A tyrosine sits on one of the target's β-strands, in a site made largely of hydrophobic strand residues with more polar loops alongside. The target is a cupin from Nitrosopumilales, and the binder is a nanobody. All structures and binding effects here are computed, and only experiments could confirm them.

Target sequence: MAAGVLVLQPGEEDTQEPHDSDEVYFIIQGNGFLKIKNKDYQISENTMYFVEKKAPHFFYGNSKELIVLYFFSGSDS

Starting nanobody: QVQLVESGGGSVQPGGSLRLSCVVSGYTSSTYLMGWFRQVPGKGLEWVSGIIWNSDGAYYADSVKGRFTISQDNAKNTVYLQMNSLKPEDTAMYYCAALKATSHPSDSADYWGKGTQVTVSS

Backbone model:
Amino acid sequence: MAAGVLVLQPGEEDTQEPHDSDEVYFIIQGNGFLKIKNKDYQISENTMYFVEKKAPHFFYGNSKELIVLYFFSGSDS
Amino acid sequence: QVQLVESGGGSVQPGGSLRLSCVVSGYTSSTYLMGWFRQVPGKGLEWVSGIIWNSDGAYYADSVKGRFTISQDNAKNTVYLQMNSLKPEDTAMYYCAALKATSHPSDSADYWGKGTQVTVSS
Repeated sequence: MAAGVLVLQPGEEDTQEPHDSDEVYFIIQGNGFLKIKNKDYQISENTMYFVEKKAPHFFYGNSKELIVLYFFSGSDS
Repeated sequence: QVQLVESGGGSVQPGGSLRLSCVVSGYTSSTYLMGWFRQVPGKGLEWVSGIIWNSDGAYYADSVKGRFTISQDNAKNTVYLQMNSLKPEDTAMYYCAALKATSHPSDSADYWGKGTQVTVSS
């Protein structure tokens, strides 16, 4: 399992590419949207979001600093 | 080669206080969120608090806001978690972590301490 913190300033682009592992995101602070494939999800602090492997996704539309814990779920076997 | 060593755990009565310390060693040229996580046996890992290394940004889980205070002393390479008004539900193994802060999650890096036990019981 790998973990890290995504930090986006307002207007900063989340340029991530789809990953080979499932991901879990936990919102520490901020607002905006998480796009997964063709759907947009309004994000809330203290909420978890699951993104299946290879799904294109990115955060956007934050009006304040967005801080997100992320975990690559499973063993990435 | 970031290494993290926690200390300051122990047993305390409800309403008591403890201060956890996490001494950081190794090279840290990247920006990291220095965080505390906790785990109750049989449950998943819970984020408690975090502070951006060399920054004023301190963040807290809703369950500990107003009771816990995270701070850093960069001269000592140490992160502190001051825990006040402790409750039995705060009983857990507490881990210090350094999580690489990035706008590109594929560049992740994480380092973890071995944990320090906090027990709150009457």

Numbering runs sequentially along each chain, without an antibody scheme, making that tyrosine Y70. In the starting model, P105 and S108 of the binder's CDR3 loop rest against it, while binder K100 and T102 pair backbone to backbone with the target strand carrying V5 and V7. Binder L33, in CDR1, touches target V5, and Y59, in CDR2, lies against target I28, Q29 and I67. Framework residues F37 and W47 meet target L69. Each trial mutates the current lead, initially this design.

Trial 1, L33I/Y59L, is predicted to bind more weakly. The model cannot place the variant reliably, so its contacts are unknown. Both side chains stay hydrophobic, which suggests that shape also matters near target V5 or I28.

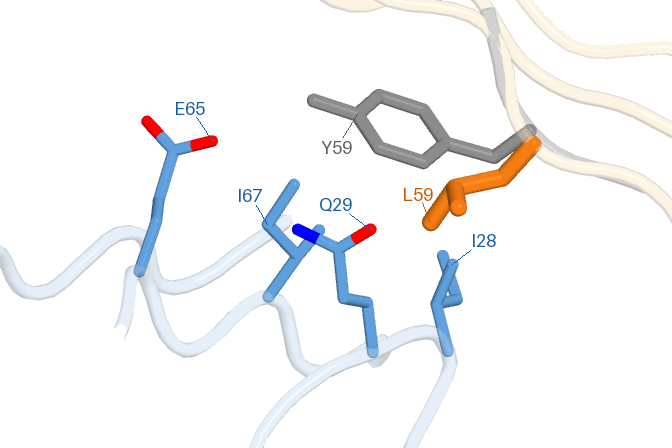
Y59L laid onto the earlier pose, with the old side chain gray, the new one orange, and target I28, Q29, E65 and I67 blue. Dashes in these pictures mark polar contacts in a single prediction; the text counts only contacts that most of the models share.

Y59R/L99F/D107G, in trial 2, comes out behind in the prediction, with no dependable pose. Arginine brings a charge to where tyrosine met the target's isoleucines, and phenylalanine adds bulk where leucine fitted against target G4 and V5. Either could be costly. Binder D107 had no steady contact to lose.

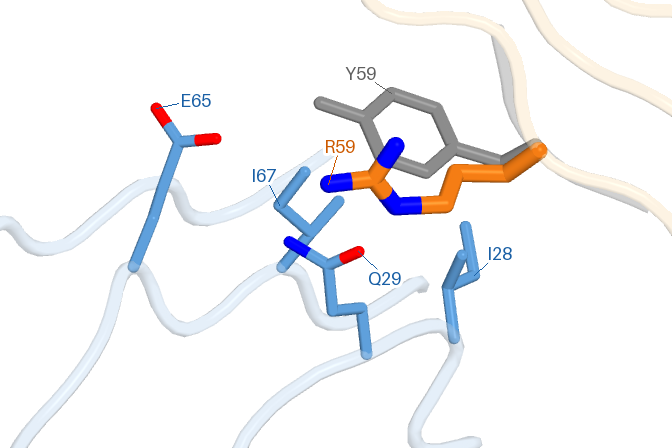
Y59R overlaid on the earlier pose, near target I28, Q29 and I67.

Trial 3 makes Y59K/L99I/D110N and is expected to hurt. All three original residues touched the target, D110 at target A3. Lysine removes a flat ring, isoleucine moves a branch closer to the backbone, and asparagine removes a charge, but the uncertain placement leaves the cause open.

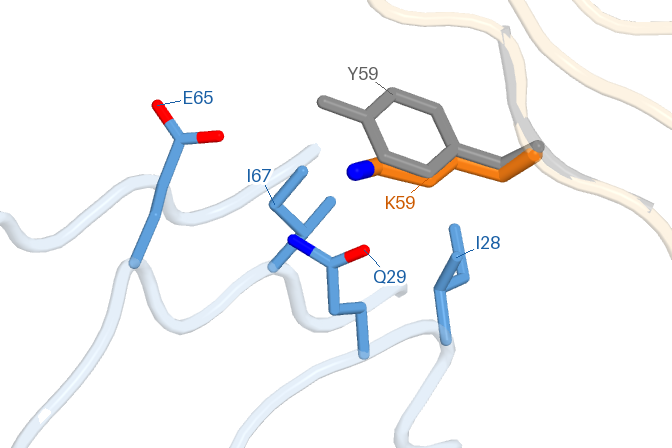
Y59K superimposed on the earlier pose, with target I28, E65 and I67.

With Y59N/S106M/S108K in trial 4, the modelled interface deteriorates and no clear pose emerges. Asparagine probably covers less of target I28 and I67 than tyrosine does, and lysine may crowd the place where binder S108 met target Y70.

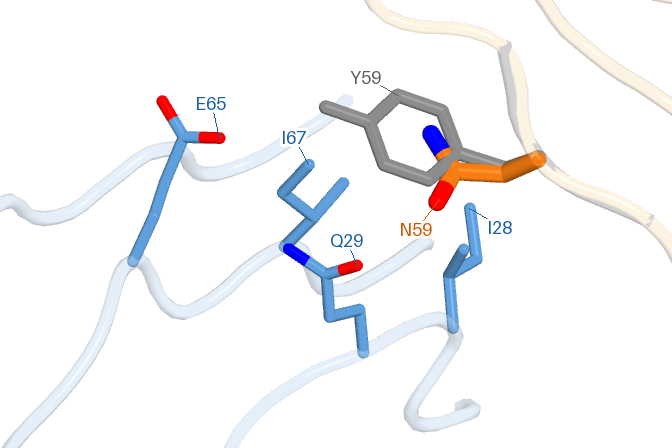
Y59N laid onto the earlier pose beside target I28, Q29 and I67.

Trial 5, L33D/S103Q, is predicted to bind more weakly. Binder L33 lay against target V5, whereas S103 only grazed the target. The new contacts cannot be trusted, but aspartate is a plausible liability, since a carboxylate gives up water reluctantly and valine offers it nothing in return.

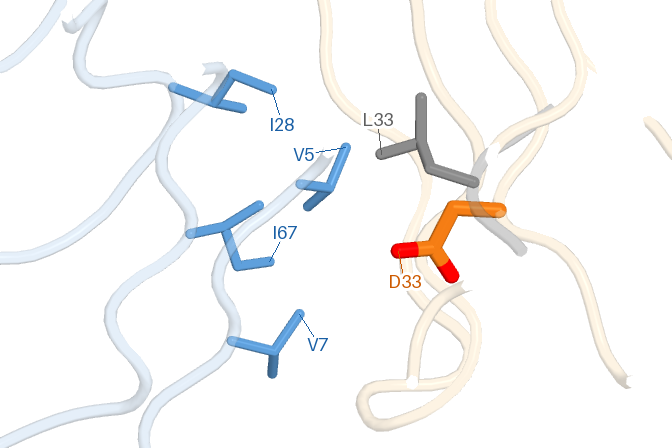
L33D overlaid on the earlier pose, with target V5, V7, I28 and I67.

In trial 6, Y59F/K100I/T102I is expected to hurt. Binder position 59 keeps its ring but loses its hydroxyl, and the residues that paired with the target backbone become hydrophobic. Isoleucine can make the same backbone bonds in principle, and without a reliable pose the loss goes unexplained.

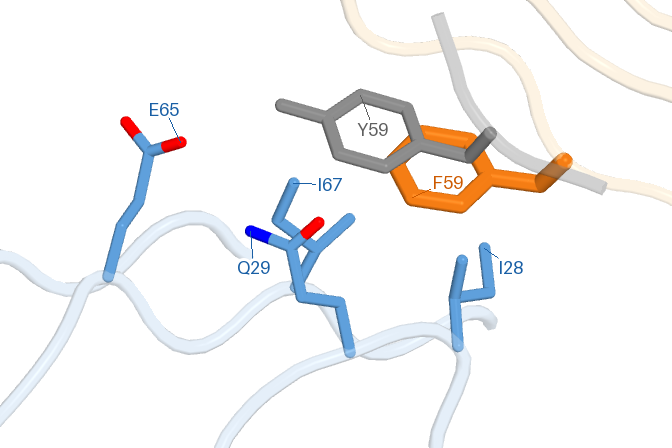
Y59F beside target I28, Q29, E65 and I67.

Trial 7 introduces L99P/P105F, which comes out behind in the prediction and has no settled placement. Proline at 99 may distort the binder's backbone just before it pairs with target V5. Phenylalanine may also be too large where binder P105 nestled among target L6, Q16 and Y70. The starting design remains the current lead.

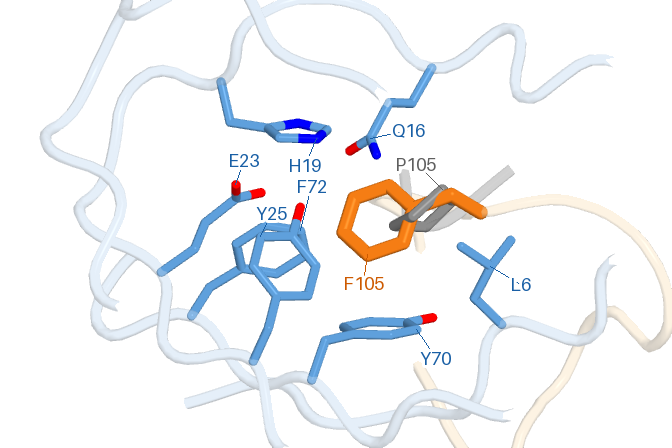
P105F among target L6, Q16, H19, Y25 and Y70.

Trial 8, S103K/A109E, is predicted to bind more tightly and becomes the current lead. Where serine made only glancing contact, K103 lies against target L8 and forms a salt bridge with target E12. Lysine suits such a boundary, offering a hydrocarbon stem to the leucine and a positive tip to the glutamate. Binder position 109 merely brushes target A3 before and after, so K103 is the likelier contributor, though it is not tested alone.

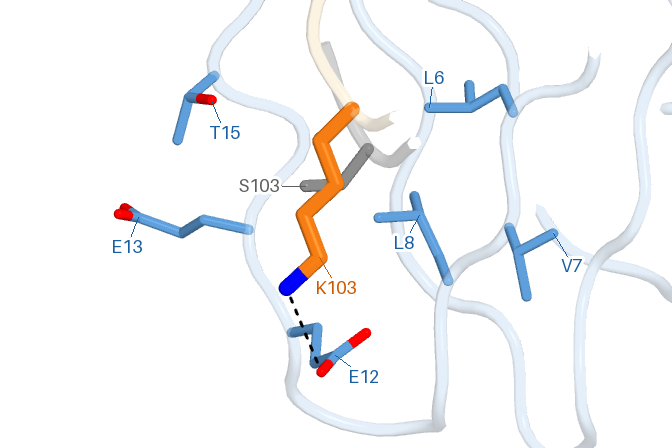
S103K with target L6, V7, L8 and E12.

P105V, alone in trial 9, is expected to help and is carried forward. In the lead it was made from, proline touched target Q16 and Y70. Valine keeps those contacts, adds target L6 and H19, and hydrogen-bonds to Y70 through its backbone. A compact branched side chain seems to fill this hollow well, and removing the proline ring may let the backbone settle.

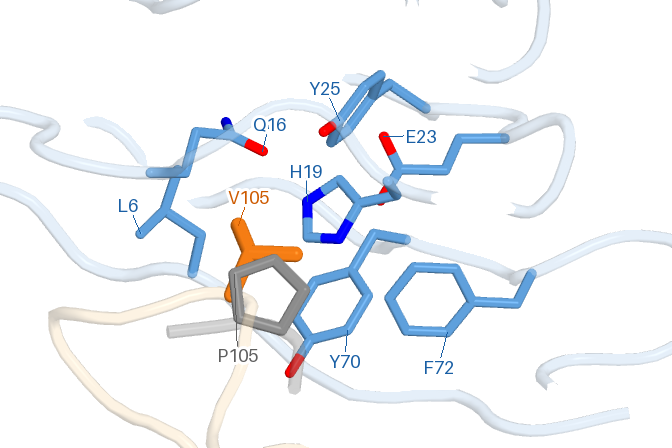
P105V among target L6, Q16, H19, Y25 and Y70.

Trial 10, L33P/A101P/T102V, comes out far behind in the prediction, without a credible pose. Binder L33 had touched target V5, and T102 had paired with target V5 and V7. Proline lacks a backbone NH and fits poorly in a strand, so placing it next to 102 could disrupt that pairing. The other mutations may share the blame.

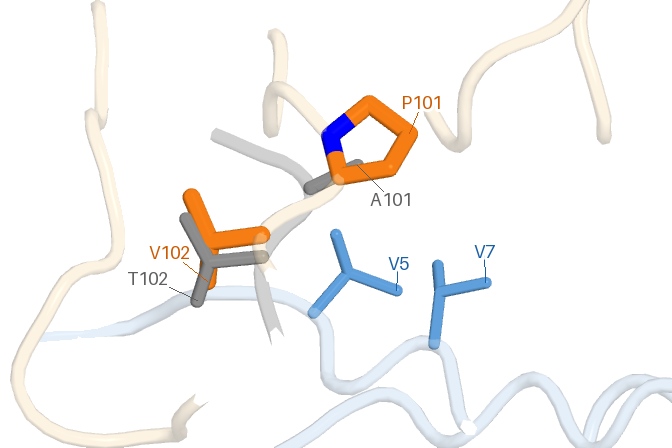
T102V and A101P opposite target V5 and V7.

With A58T/S106G in trial 11, the modelled interface improves, and both mutations join the current lead. Binder position 58 has no steady target contact in either form. S106 had none either, but G106 makes a backbone hydrogen bond to target Y70, while binder V105 gives up its own and gains contact with target Y25. Glycine's flexibility may allow this rearrangement. Elsewhere, binder D62 gains a backbone hydrogen bond to target N46.

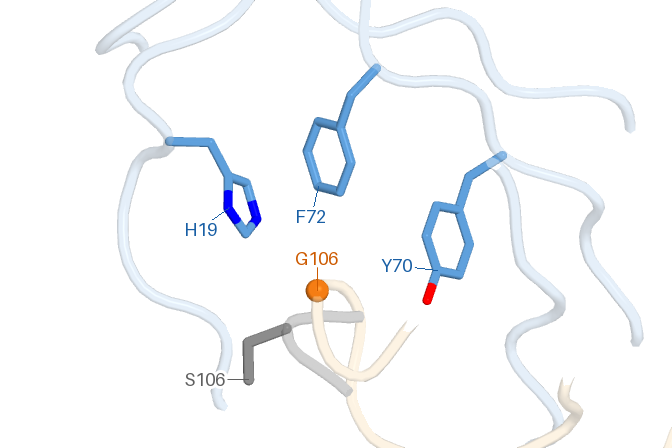
S106G near target H19, Y70 and F72.

S55G/K100F/D110G, in trial 12, comes out ahead in the prediction and is kept. Binder D110 had leaned on target A3 and hydrogen-bonded to its backbone; G110 now pairs with it backbone to backbone, perhaps because glycine can approach closely. Binder F100 preserves the bond to target V5, and position 55 still has no steady contact.

The packing also shifts. Binder Y32 gains target V5 and I67 as L33 loses V5, binder F37 moves from target L69 to A3, and binder W47 loses target I28. No single mutation can be credited.

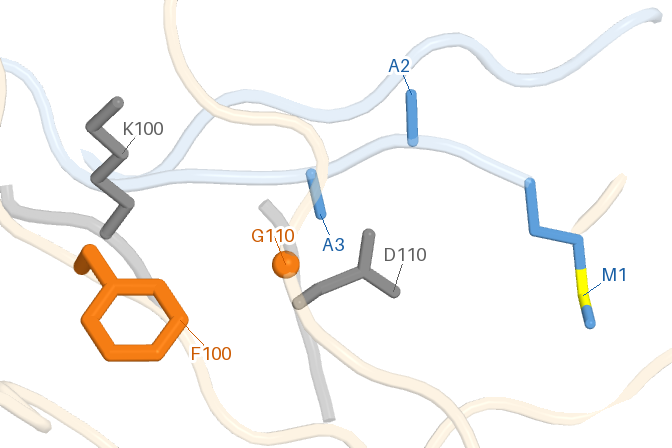
D110G and K100F with target M1, A2 and A3.

Trial 13, S30G/H104V, is predicted to bind much more weakly. Binder S30 had no steady contact, and H104 only skimmed target L6, T15 and Y70. The variant cannot be placed with confidence, and those faint contacts do not explain so large a loss.

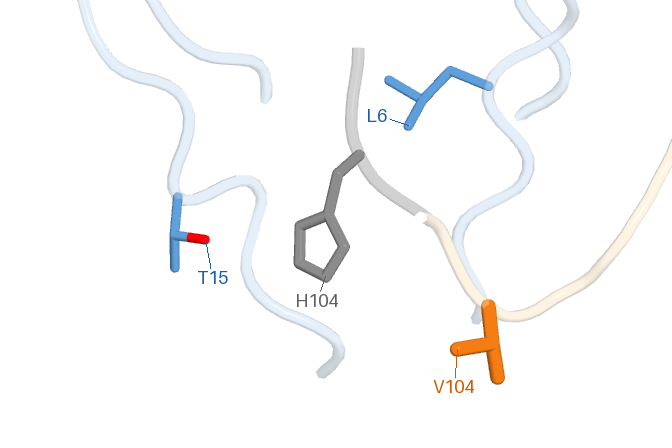
H104V laid onto the earlier pose near target L6 and T15.

In trial 14, Y59H/D107F is expected to hurt badly, and its pose is unresolved. Binder Y59 had been resting on target F26 and I28, which a smaller, more polar histidine may cover poorly. Binder D107 only grazed target Y70, but a bulky hydrophobic replacement could upset the loop.

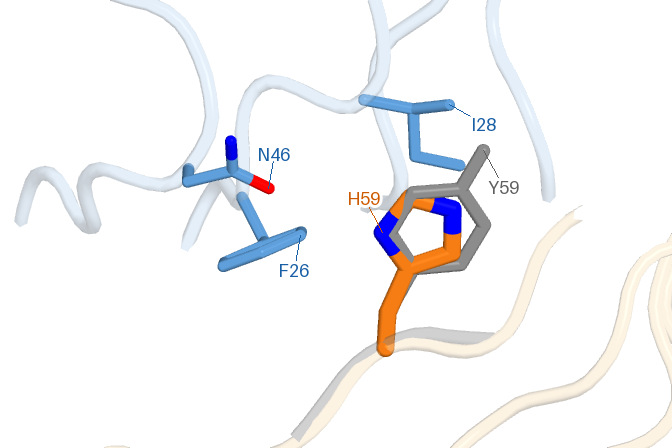
Y59H superimposed on the earlier pose, with target F26, I28 and N46.

Trial 15 makes H104V alone, and the modelled interface deteriorates sharply, leaving no reliable pose. This mutation is therefore enough to produce a loss like that of trial 13, despite histidine's light contact with the target. One possibility is that valine, which branches next to the backbone, disfavors the shape CDR3 needs here. A residue can matter while hardly touching its partner.

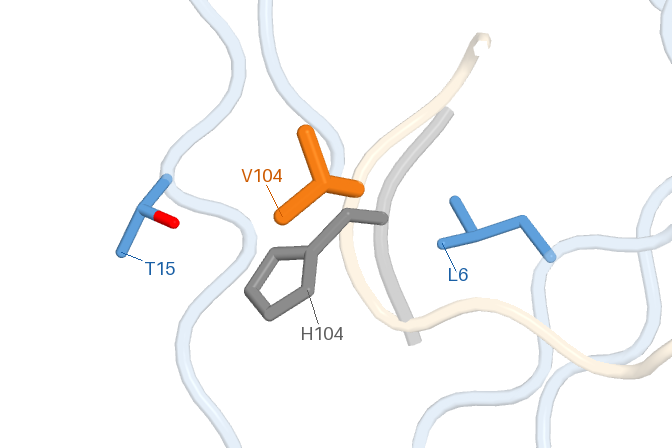
H104V beside target L6 and T15.

H104S/E109A, in trial 16, comes out behind in the prediction. Serine still brushes target L6 and Y70, and seems better tolerated at 104 than valine. Binder A109 keeps the backbone bond that E109 had developed with target A3, but loses its packing against target A2. Binder S108 picks up A2 while losing its backbone bond to target Y70, and binder G110 lets go of target A3. Either mutation could have loosened this stretch.

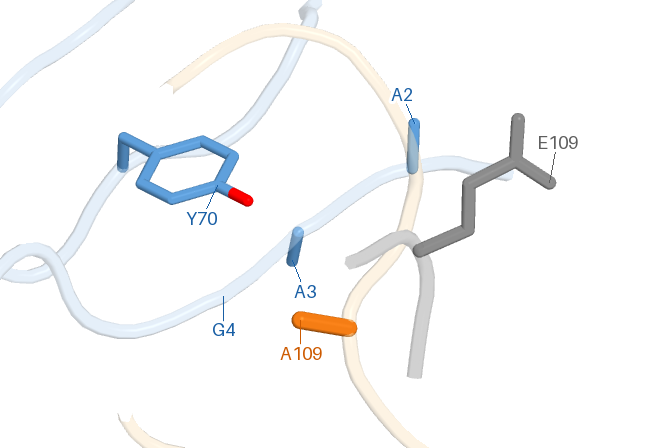
E109A with target A2, A3, G4 and Y70.

Trial 17, T31I/N54R, is predicted to bind more tightly and becomes the current lead. Neither binder position, in CDR1 and CDR2 respectively, has a steady target contact before or after, so the contacts do not explain the gain.

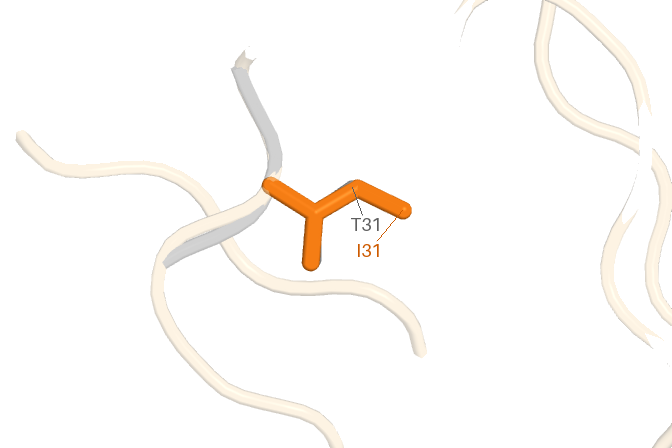
T31I, with no target residue close enough to be drawn.

In trial 18, F100I/K103H is expected to hurt. Binder I100 retains the backbone bond to target V5. H103 still bonds to the backbone of target V7, but offers target E12 a hydrogen bond in place of lysine's salt bridge and packing. Histidine is shorter and usually neutral, so it probably suits glutamate less well. Binder L99 gains target L69, but V105 loses target Y25 and E109 loses its bond to target A3. Both mutations may contribute.

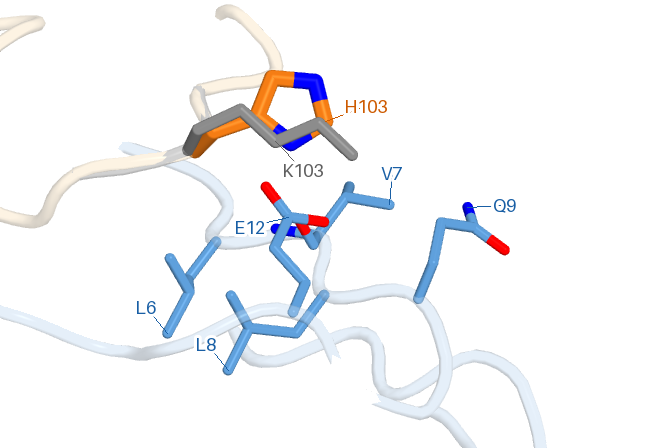
K103H near target V7, L8, Q9 and E12.

The best design is the one from trial 17, which comes out far ahead of the start in the prediction and has a confidently modelled interface. It carries T31I/N54R/S55G/A58T/K100F/S103K/P105V/S106G/A109E/D110G.

Final nanobody: QVQLVESGGGSVQPGGSLRLSCVVSGYTSSIYLMGWFRQVPGKGLEWVSGIIWRGDGTYYADSVKGRFTISQDNAKNTVYLQMNSLKPEDTAMYYCAALFATKHVGDSEGYWGKGTQVTVSS

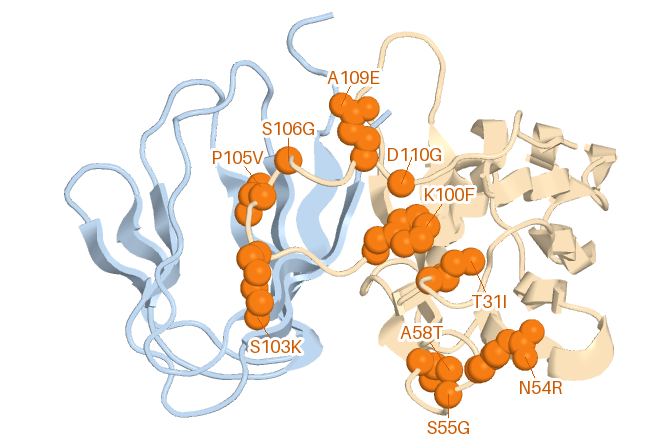
The whole final complex, with the target pale blue, the binder pale orange, and side chains that differ from the start as orange spheres.

The predictions favor a binder whose CDR3 pairs with the target's N-terminal strand, with F100 and T102 along target V5 and V7, and E109 and G110 at target A3. They favor a long, positive side chain at binder 103 for target E12, and a compact hydrophobic one at 105 among target L6, Q16, H19, Y25 and Y70. Small residues at binder 106 and 108 present their backbones to that tyrosine.

Around this loop, the favored surface is aromatic and hydrophobic. Binder Y32 covers target V5 and I67, and binder Y59 covers target F26 and I28. The framework carries much of the rest, with F37, L45 and W47 around target F71, and Y95 and W112 against target M1.

The clearest change to avoid is valine at binder 104, where the predictions favor keeping histidine. They also argue against replacing binder Y59 or L33, putting proline at 99 or 101, or placing a large ring at 105, although each of those warnings rests on variants with several mutations.